The binder covered a mostly helical surface, together with neighbouring loops, on a SiaC family regulatory phosphoprotein domain-containing protein from Magnetospira sp. It was an antibody Fv made of a heavy chain (HC) and a light chain (LC). Every structure and binding outcome here came from computation, and none was measured.

Target sequence: MDHRSGEQDAMDPLRIAATKNTPEVTFDFAANRFALCGKSYPEDARSFYDPLLEKLHRHFEPSNSGDVVFDIDLTVFDSSTTRVLADLFEVLDVAGARGMTVALHWACGKGDEDLKEKGVTLAEEMTFANFTLRRKEDSAPQDGA

Starting Fv: VH: QVQLQESGPGLVAPSQSLSITCTVSGFSLSSNGVNWVRQPPGKGLEWLGMILNDGSTSYNSALKSRLSISKDNSKSQVFLKMNSLHTDDTARYYCARLGFIGMGYWGQGTTVTVSS VL: DIVLTQSPASLSASVGETVTITCRASGNIRTVLAWYQQKQGKSPQLLVYYASYLADGVPSRFSGSGSGTQYSLKINSLQPDDFGSYYCQHFRKNTFTFGGGTKLEIK

Structure prediction before any mutation:
């Protein structure tokens, strides 16, 4: 029987250009591919990130299956962003617990043990989503200074 | 449109087993999970357990020894079985779609009375 | 593991009043809390998720708030259709727990 679940109205792709203080955001809801790239020390982290988290909540609600890829490539971020990332990691782990296959990639540069440790610490309680370190020494240089 | 409907026996004797069927439409059980919740008369909601798209299950720990949840994807049906019934198991039994944010879609529920 | 304690267990109010219902968790639940409304004779309906986000179609006179172990549901300007029972609910990733409920009655 041909019944459409609630996925007929996948949200339009969201692209936010990077600024000095905020990352580039690329959310392709139809493809289940999501990325944050750049630097993050916004004046108000919740104003920037909460709308993104709400869109993810809405996107995941009508489906408990599918393959999600989330790439996080933040070269510099502040403590307010760390709290948001903890919330994001929880969102992704719940999506996995609900039956989605979720891959979370954490990019860090060669020799950047502090950034690596931050990602590992954020993922410490992650059980259902698949956290993977992605070392940038295998890719073109992306200098965020 | 998402719908769930429970069908159960109505009246069951103590020490027997309860079987309830949840028939779903508007979504696929191969892609979605389902919860079971009950409500004794005049009392609150109690989560019983769930079944995921891949068939794996999770149960309320207090009731786990008596519960079994299964499904048939091709029939769009989820099954709840509870063994060793007591009169305290008298309740309205609901199935609800497992959503990311909670249980947004519920069946109307079916009343089961456990009485001799 | 987490126990949710709702208060009050029941309360009476008039149309037009503002009421607040609380839910206390036995441990930090990091805003992973939902609120449900159940009108008499009906199935529960989701009102709020992640402590403060309104579900689709829920009027803005409902609002949720809280953090840590303390959470609240506020209903401004009660309407006749708002009377019924309210349940908070927490989920760990693969288990769910309901509070004991709050019955809201017309005065």
């Amino acid at each position: 029987m041909d019944h459409r679940s609630g996925e007929q109205d996948a949200m339009d792709p969201l692209r936010i250009a990077a600024t000095k203080n905020t990352p580039e955001v690329t959310f392709d809801f139809a493809a289940n591919r999501f990325a944050l790239c750049g630097k993050s020390y916004p004046e108000d982290a919740r104003s920037f990130y909460d709308p993104l988290l709400e869109k993810l909540h809405r996107h995941f609600e009508p489906s408990n299956s599918g393959d999600v890829v989330f790439d996080i490539d933040l070269t510099v971020f502040d403590s307010s962003t760390t709290r948001v990332l903890a919330d994001l990691f929880e969102v992704l782990d719940v999506a996995g617990a609900r039956g989605m296959t979720v891959a979370l990639h954490w990019a860090c540069g060669k020799g950047d043990e502090d950034l690596k440790e931050k990602g590992v610490t954020l993922a410490e309680e992650m059980t259902f989503a698949n956290f993977t370190l992605r070392r940038k020494e295998d890719s073109a240089p992306q200098d965020g200074a | 449109q998402v719908q769930l409907q429970e069908s159960g026996p109505g009246l069951v004797a103590p020490s027997q087993s309860l079987s309830i069927t949840c028939t779903v439409s508007g979504f696929s059980l191969s892609s979605n999970g389902v919860n079971w919740v009950r409500q004794p008369p005049g009392k609150g909601l109690e989560w019983l357990g769930m079944i995921l798209n891949d068939g794996s299950t999770s149960y309320n720990s207090a009731l786990k020894s008596r519960l079994s949840i299964s499904k048939d994807n091709s029939k769009s049906q989820v099954f709840l079985k509870m063994n060793s019934l007591h009169t305290d198991d008298t309740a309205r039994y609901y199935c609800a779609r497992l959503g990311f944010i909670g249980m947004g879609y519920w069946g109307q529920g079916t009343t089961v009375t456990v009485s001799s | 593991d987490i126990v949710l304690t709702q208060s009050p267990a029941s309360l009476s109010a008039s149309v037009g009043e503002t009421v607040t219902i609380t839910c206390r968790a036995s441990g930090n639940i990091r805003t992973v809390l939902a609120w449900y409304q159940q009108k008499q004779g009906k199935s529960p309906q989701l009102l709020v998720y992640y402590a403060s986000y309104l579900a689709d179609g829920v009027p803005s006179r409902f609002s949720g708030s809280g953090s840590g172990t303390q959470y609240s549901l506020k209903i401004n300007s009660l309407q006749p259709d708002d009377f019924g029972s309210y349940y908070c609910q927490h989920f760990r990733k693969n288990t769910f727990t309901f509070g004991g409920g709050t019955k809201l009655e017309i005065k």

Numbering is sequential along each chain and follows no antibody scheme. Binder residues carry HC or LC, and unprefixed residues belong to the target. Each design was made from, and compared with, the best one so far, called the template.

At the start, HC F100 in CDR-H3 lay against H57, F60, V91, V94 and A95, and HC R97 formed a salt bridge with E61. LC tyrosines gathered around H57, while LC R30 and LC K93 paired with acidic side chains.

## Design 1: HC G102S

Taken alone, HC G102S was predicted to bind far less tightly than the template. This CDR-H3 glycine had no steady contact with the target, and with serine the complex could not be modelled confidently, so the contacts offered no explanation. The loop may need glycine's backbone freedom or small size. The substitution was dropped.

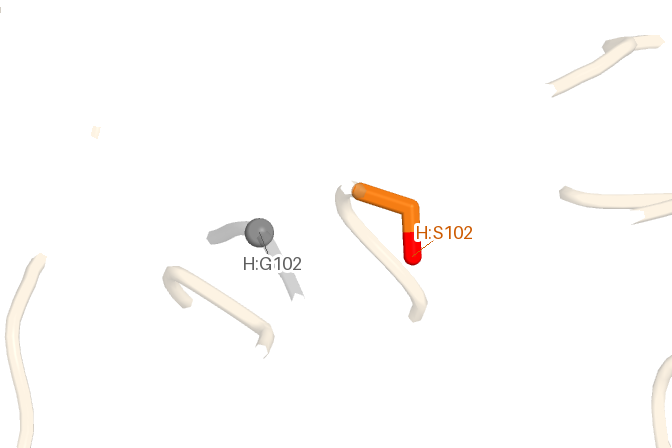
HC G102S, with no target residue near enough to draw; close-ups show the old side chain in gray, the new one in orange and target residues in blue. Dashes in these pictures mark polar contacts in a single prediction; the text counts only contacts that most of the models share.

## Design 2: LC T31R

With LC T31R, the modelled interface bound better, and this design became the template. The CDR-L1 threonine had made no lasting contact. The arginine came close to R46, a like charge that would not be expected to help. Elsewhere, LC R92 gained a salt bridge with E125, and LC K93 stopped packing against D93. The benefit may have been indirect, or may have reflected added positive charge facing a largely acidic surface.

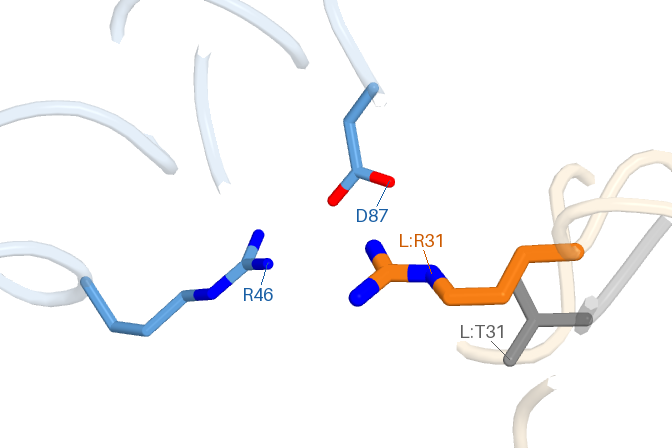
LC T31R with target residues R46 and D87.

## Design 3: HC G33A/L98W/F100S

Carrying HC G33A/L98W/F100S, the computed complex appeared far less stable than the template. HC G33 in CDR-H1 had made a backbone hydrogen bond to N64. In CDR-H3, HC L98 had rested on R98, and HC F100 had covered the largely hydrophobic patch around F60 and V94. No reliable binding arrangement emerged for the variant. Serine could have left that patch uncovered, or the two enlarged residues could have caused crowding, but their effects could not be separated. None was kept.

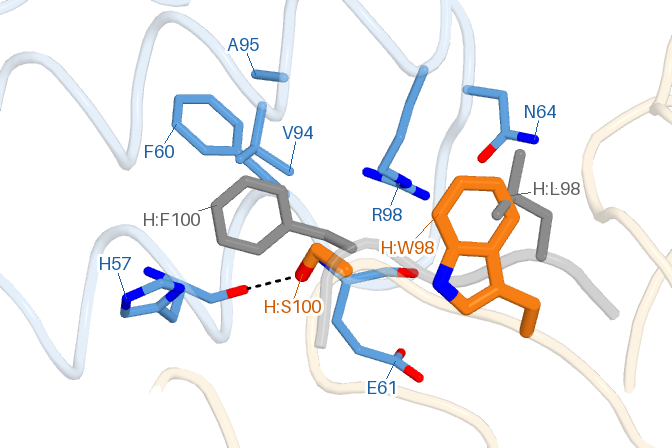
HC F100S and HC L98W with target residues H57, F60, E61, N64, V94, A95 and R98.

## Design 4: HC L52R

The predicted outcome for HC L52R was essentially no change in affinity. The CDR-H2 leucine had packed against R98, and the arginine did the same. Its long aliphatic stem may have stood in for leucine, with no evident cost from the like charge. The template retained leucine.

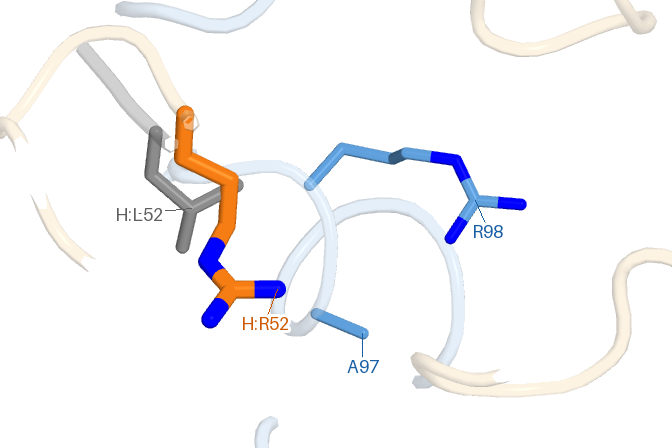
HC L52R with target residues A97 and R98.

## Design 5: HC F100W

Introducing HC F100W lowered predicted binding sharply. Tryptophan kept most of the phenylalanine's partners and the backbone hydrogen bond to E61. It also packed against E61 and R98 and formed a hydrogen bond to the V91 backbone. However, it lost A95, and the adjacent HC I101 came off H57. The larger ring may have fitted poorly and displaced the loop despite its new contacts. It was not adopted.

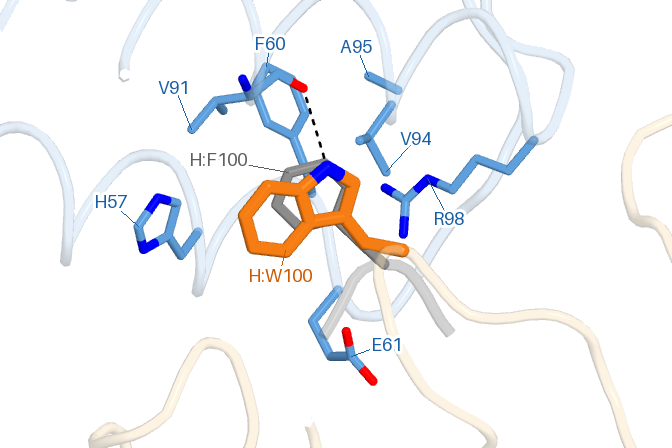
HC F100W with target residues H57, F60, E61, V91, V94, A95 and R98.

## Design 6: LC Y50D

Under LC Y50D, computed affinity fell steeply. The CDR-L2 tyrosine had lain against H57, whereas the aspartate variant could not be placed on the target with confidence. The substitution removed a broad ring and put negative charge near D87, and either could have been responsible. Tyrosine stayed.

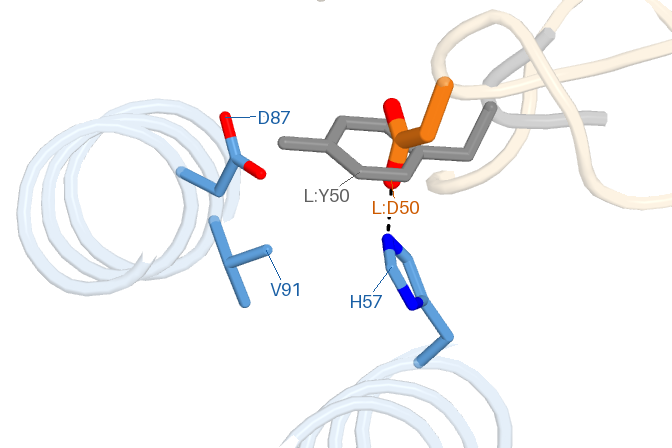
LC Y50D with target residues H57, D87 and V91.

## Design 7: LC Y53F

On its own, LC Y53F was predicted to bind more tightly than the template and was carried forward. This CDR-L2 tyrosine had packed against E54 and H57, while phenylalanine lay along D50, L53 and E54. Losing the hydroxyl may have let the ring settle toward the hydrophobic L53.

Nearby, LC R31 gained a salt bridge with D50, and LC Y50 a hydrogen bond to D87. In exchange, HC F100 lost its backbone hydrogen bond to E61, LC V32 left E90, and LC N94 left F128.

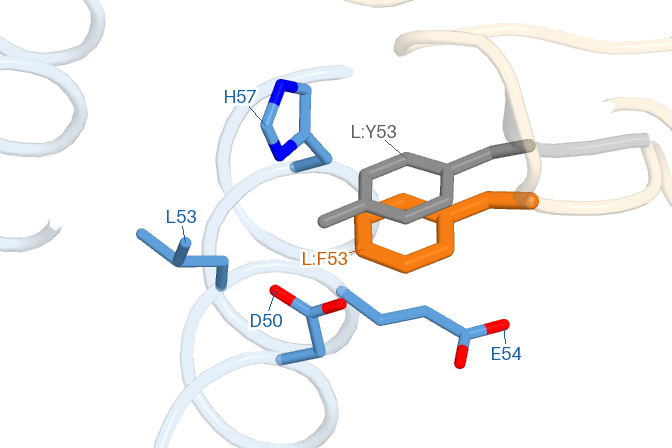
LC Y53F with target residues D50, L53, E54 and H57.

## Design 8: HC L52I

For HC L52I, the modelled interface bound about as well as before. In this template the leucine only grazed A97, while isoleucine packed against R98. Together with the arginine result, this suggested a tolerant position whose contact contributed little. Leucine again remained.

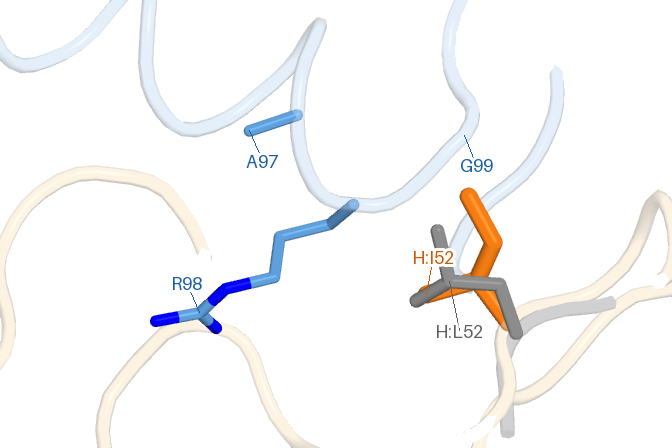
HC L52I with target residues A97, R98 and G99.

## Design 9: LC R31T

Carrying LC R31T, a return to the starting residue, the predicted complex appeared much less stable than the template. The arginine had bridged to D50 despite being near R46, and threonine merely brushed D87. LC Y50 switched its hydrogen bond to the backbone of D87. HC F100 regained its backbone hydrogen bond to E61 but stopped packing on it, and LC V32 returned to E90.

Arginine had now outperformed threonine in two backgrounds, suggesting that its attraction to nearby acids outweighed any repulsion from R46. It was retained.

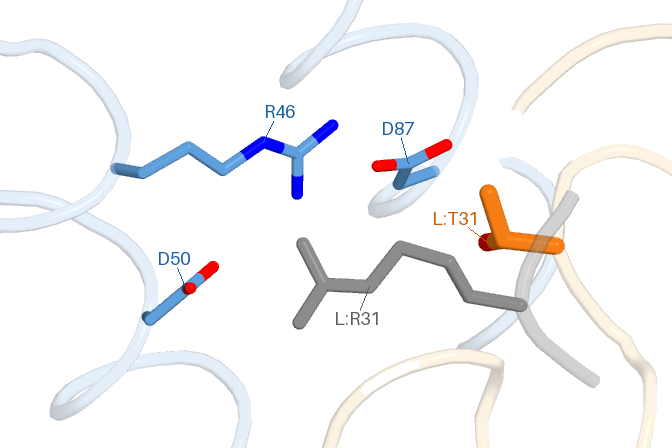
LC R31T with target residues R46, D50 and D87.

## Design 10: HC F100H

For HC F100H, the prediction was a gain of affinity, and the design became the template. Phenylalanine had packed against H57, F60, E61, V91, V94 and A95. Histidine kept F60, V94 and A95, added R98, and made hydrogen bonds involving its own backbone with E61 and the target's backbone at F60. HC I101 also gained a backbone hydrogen bond to E61. A compact, polar ring may suit this site by covering hydrophobic surface while satisfying its polar rim, without the bulk of tryptophan.

The LC contacts shifted too. LC R31 traded D50 for a salt bridge with D87, LC V32 packed against E90, and LC Y50 lost its contact with L53 and its hydrogen bond to D87.

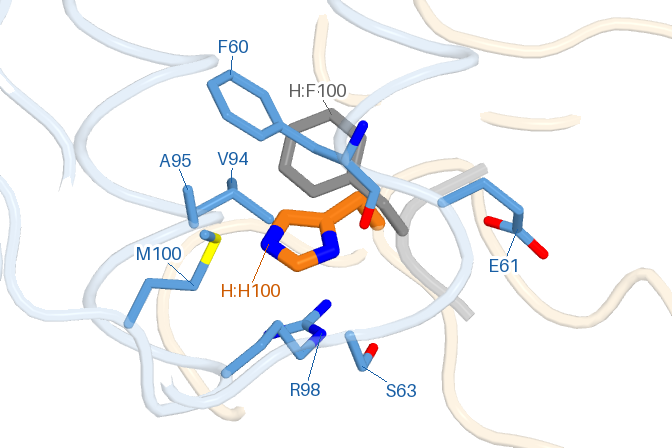
HC F100H with target residues F60, E61, S63, V94, A95, R98 and M100.

## Design 11: HC N53H

Introducing HC N53H reduced predicted binding. The CDR-H2 asparagine had only skimmed N64, S65, R98 and G99. Histidine packed against N64, S65 and G99 and formed a hydrogen bond to the G99 backbone. HC G33 gained a backbone hydrogen bond to N64, HC H100 a hydrogen bond to H57, and HC I101 a contact with V94.

However, HC I101 lost both its packing and its hydrogen bond with E61, and LC R92 stopped packing against E90. A closer fit at the edge may have disturbed more valuable central contacts. Asparagine was kept.

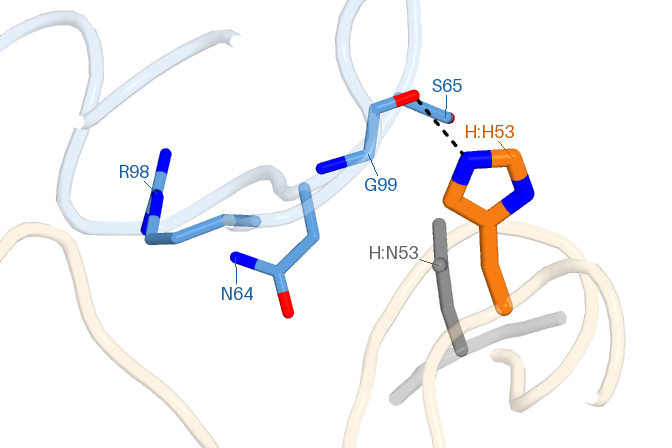
HC N53H with target residues N64, S65, R98 and G99.

## Design 12: LC Y50E

Under LC Y50E, expected affinity dropped greatly. Tyrosine had been packing against H57 and V91, and glutamate, like aspartate, yielded no dependable model of the complex. The longer side chain did not help, which suggested that the position needed a ring, could not accept negative charge, or both. The template was unchanged.

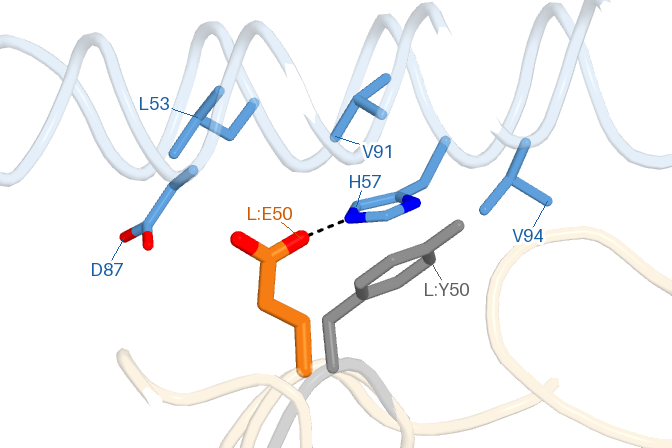
LC Y50E with target residues L53, H57, D87, V91 and V94.

## Design 13: HC N32Y/G104S and LC F96I

Taken together, HC N32Y/G104S and LC F96I were predicted to bind more tightly than the template, and all three were carried forward. In CDR-H1, HC N32 had lightly touched P62 and S63, whereas tyrosine packed against E61 and P62. In CDR-H3, HC G104 had made no steady contact, and serine just reached E61. In CDR-L3, LC F96 had rested on R98, a contact that isoleucine gave up.

HC S31 and HC N53 gained hydrogen bonds to the S63 backbone, LC R30 packed against E125, and HC G99 lost its backbone hydrogen bond to R98. Aromatic rings often pack well on proline, but no substitution was tested alone, so the gain belonged to the set.

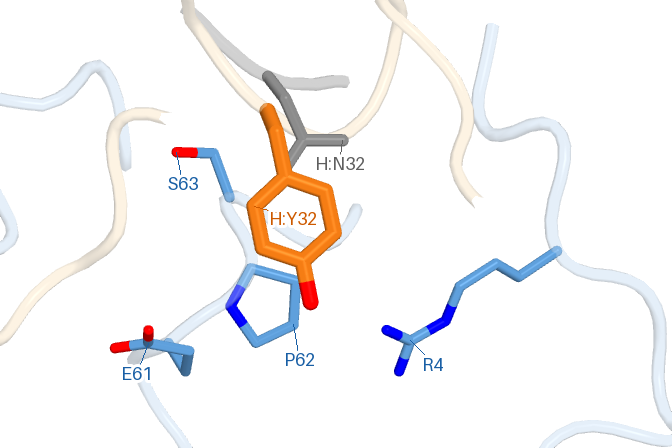
HC N32Y with target residues R4, E61, P62 and S63.

## Design 14: HC S30H

With HC S30H, the modelled interface bound much as the template did. The CDR-H1 serine had grazed S63, and histidine grazed N64 instead, while HC H100 stopped packing against E61. The position seemed too peripheral for the ring to add much. Serine stayed.

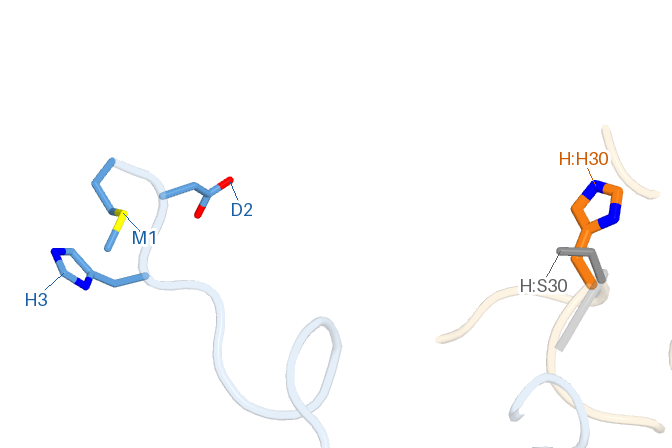
HC S30H with target residues M1, D2 and H3.

## The resulting binder

Design 13 was the best overall, with a confidently modelled interface and far better predicted binding than the starting Fv. It carried HC N32Y/F100H/G104S and LC T31R/Y53F/F96I.

Final Fv: VH: QVQLQESGPGLVAPSQSLSITCTVSGFSLSSYGVNWVRQPPGKGLEWLGMILNDGSTSYNSALKSRLSISKDNSKSQVFLKMNSLHTDDTARYYCARLGHIGMSYWGQGTTVTVSS VL: DIVLTQSPASLSASVGETVTITCRASGNIRRVLAWYQQKQGKSPQLLVYYASFLADGVPSRFSGSGSGTQYSLKINSLQPDDFGSYYCQHFRKNTITFGGGTKLEIK

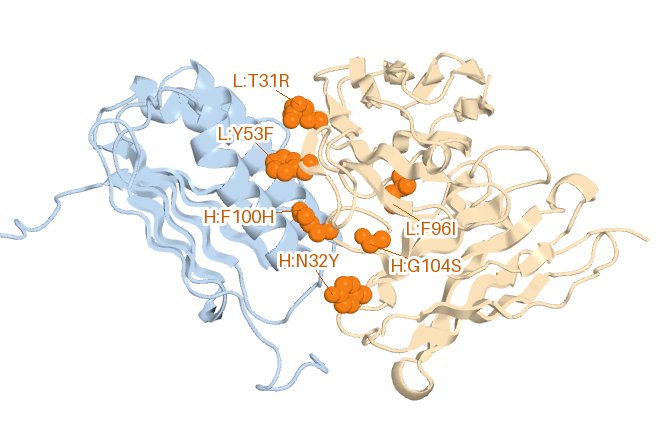
The whole final complex, with the target in pale blue, the binder in pale orange and side chains that differ from the start as orange spheres.

## What the target wants from a binder

The predictions favored a compact ring at HC 100, against H57, F60, V91, V94 and A95, with histidine ahead of phenylalanine and tryptophan far behind. Around it, E61 was held by the CDR-H3 backbone and HC R97. On the LC they favored tyrosine at position 50, against H57 and V91, and phenylalanine at position 53, along D50, L53, E54 and H57.

Positive side chains suited the acidic parts of the surface. LC R31, paired with D50 or D87, had the direct support. LC R30, LC R92 and LC K93 bridged to E90, D93 and E125 in the final model but were never varied. HC Y32, on E61 and P62, was supported only in combination with HC S104 and LC I96.

HC 30 and HC 52 tolerated the substitutions tried. The predictions argued against acids at LC 50, threonine at LC 31, tryptophan at HC 100, serine in place of HC G102 and histidine at HC 53.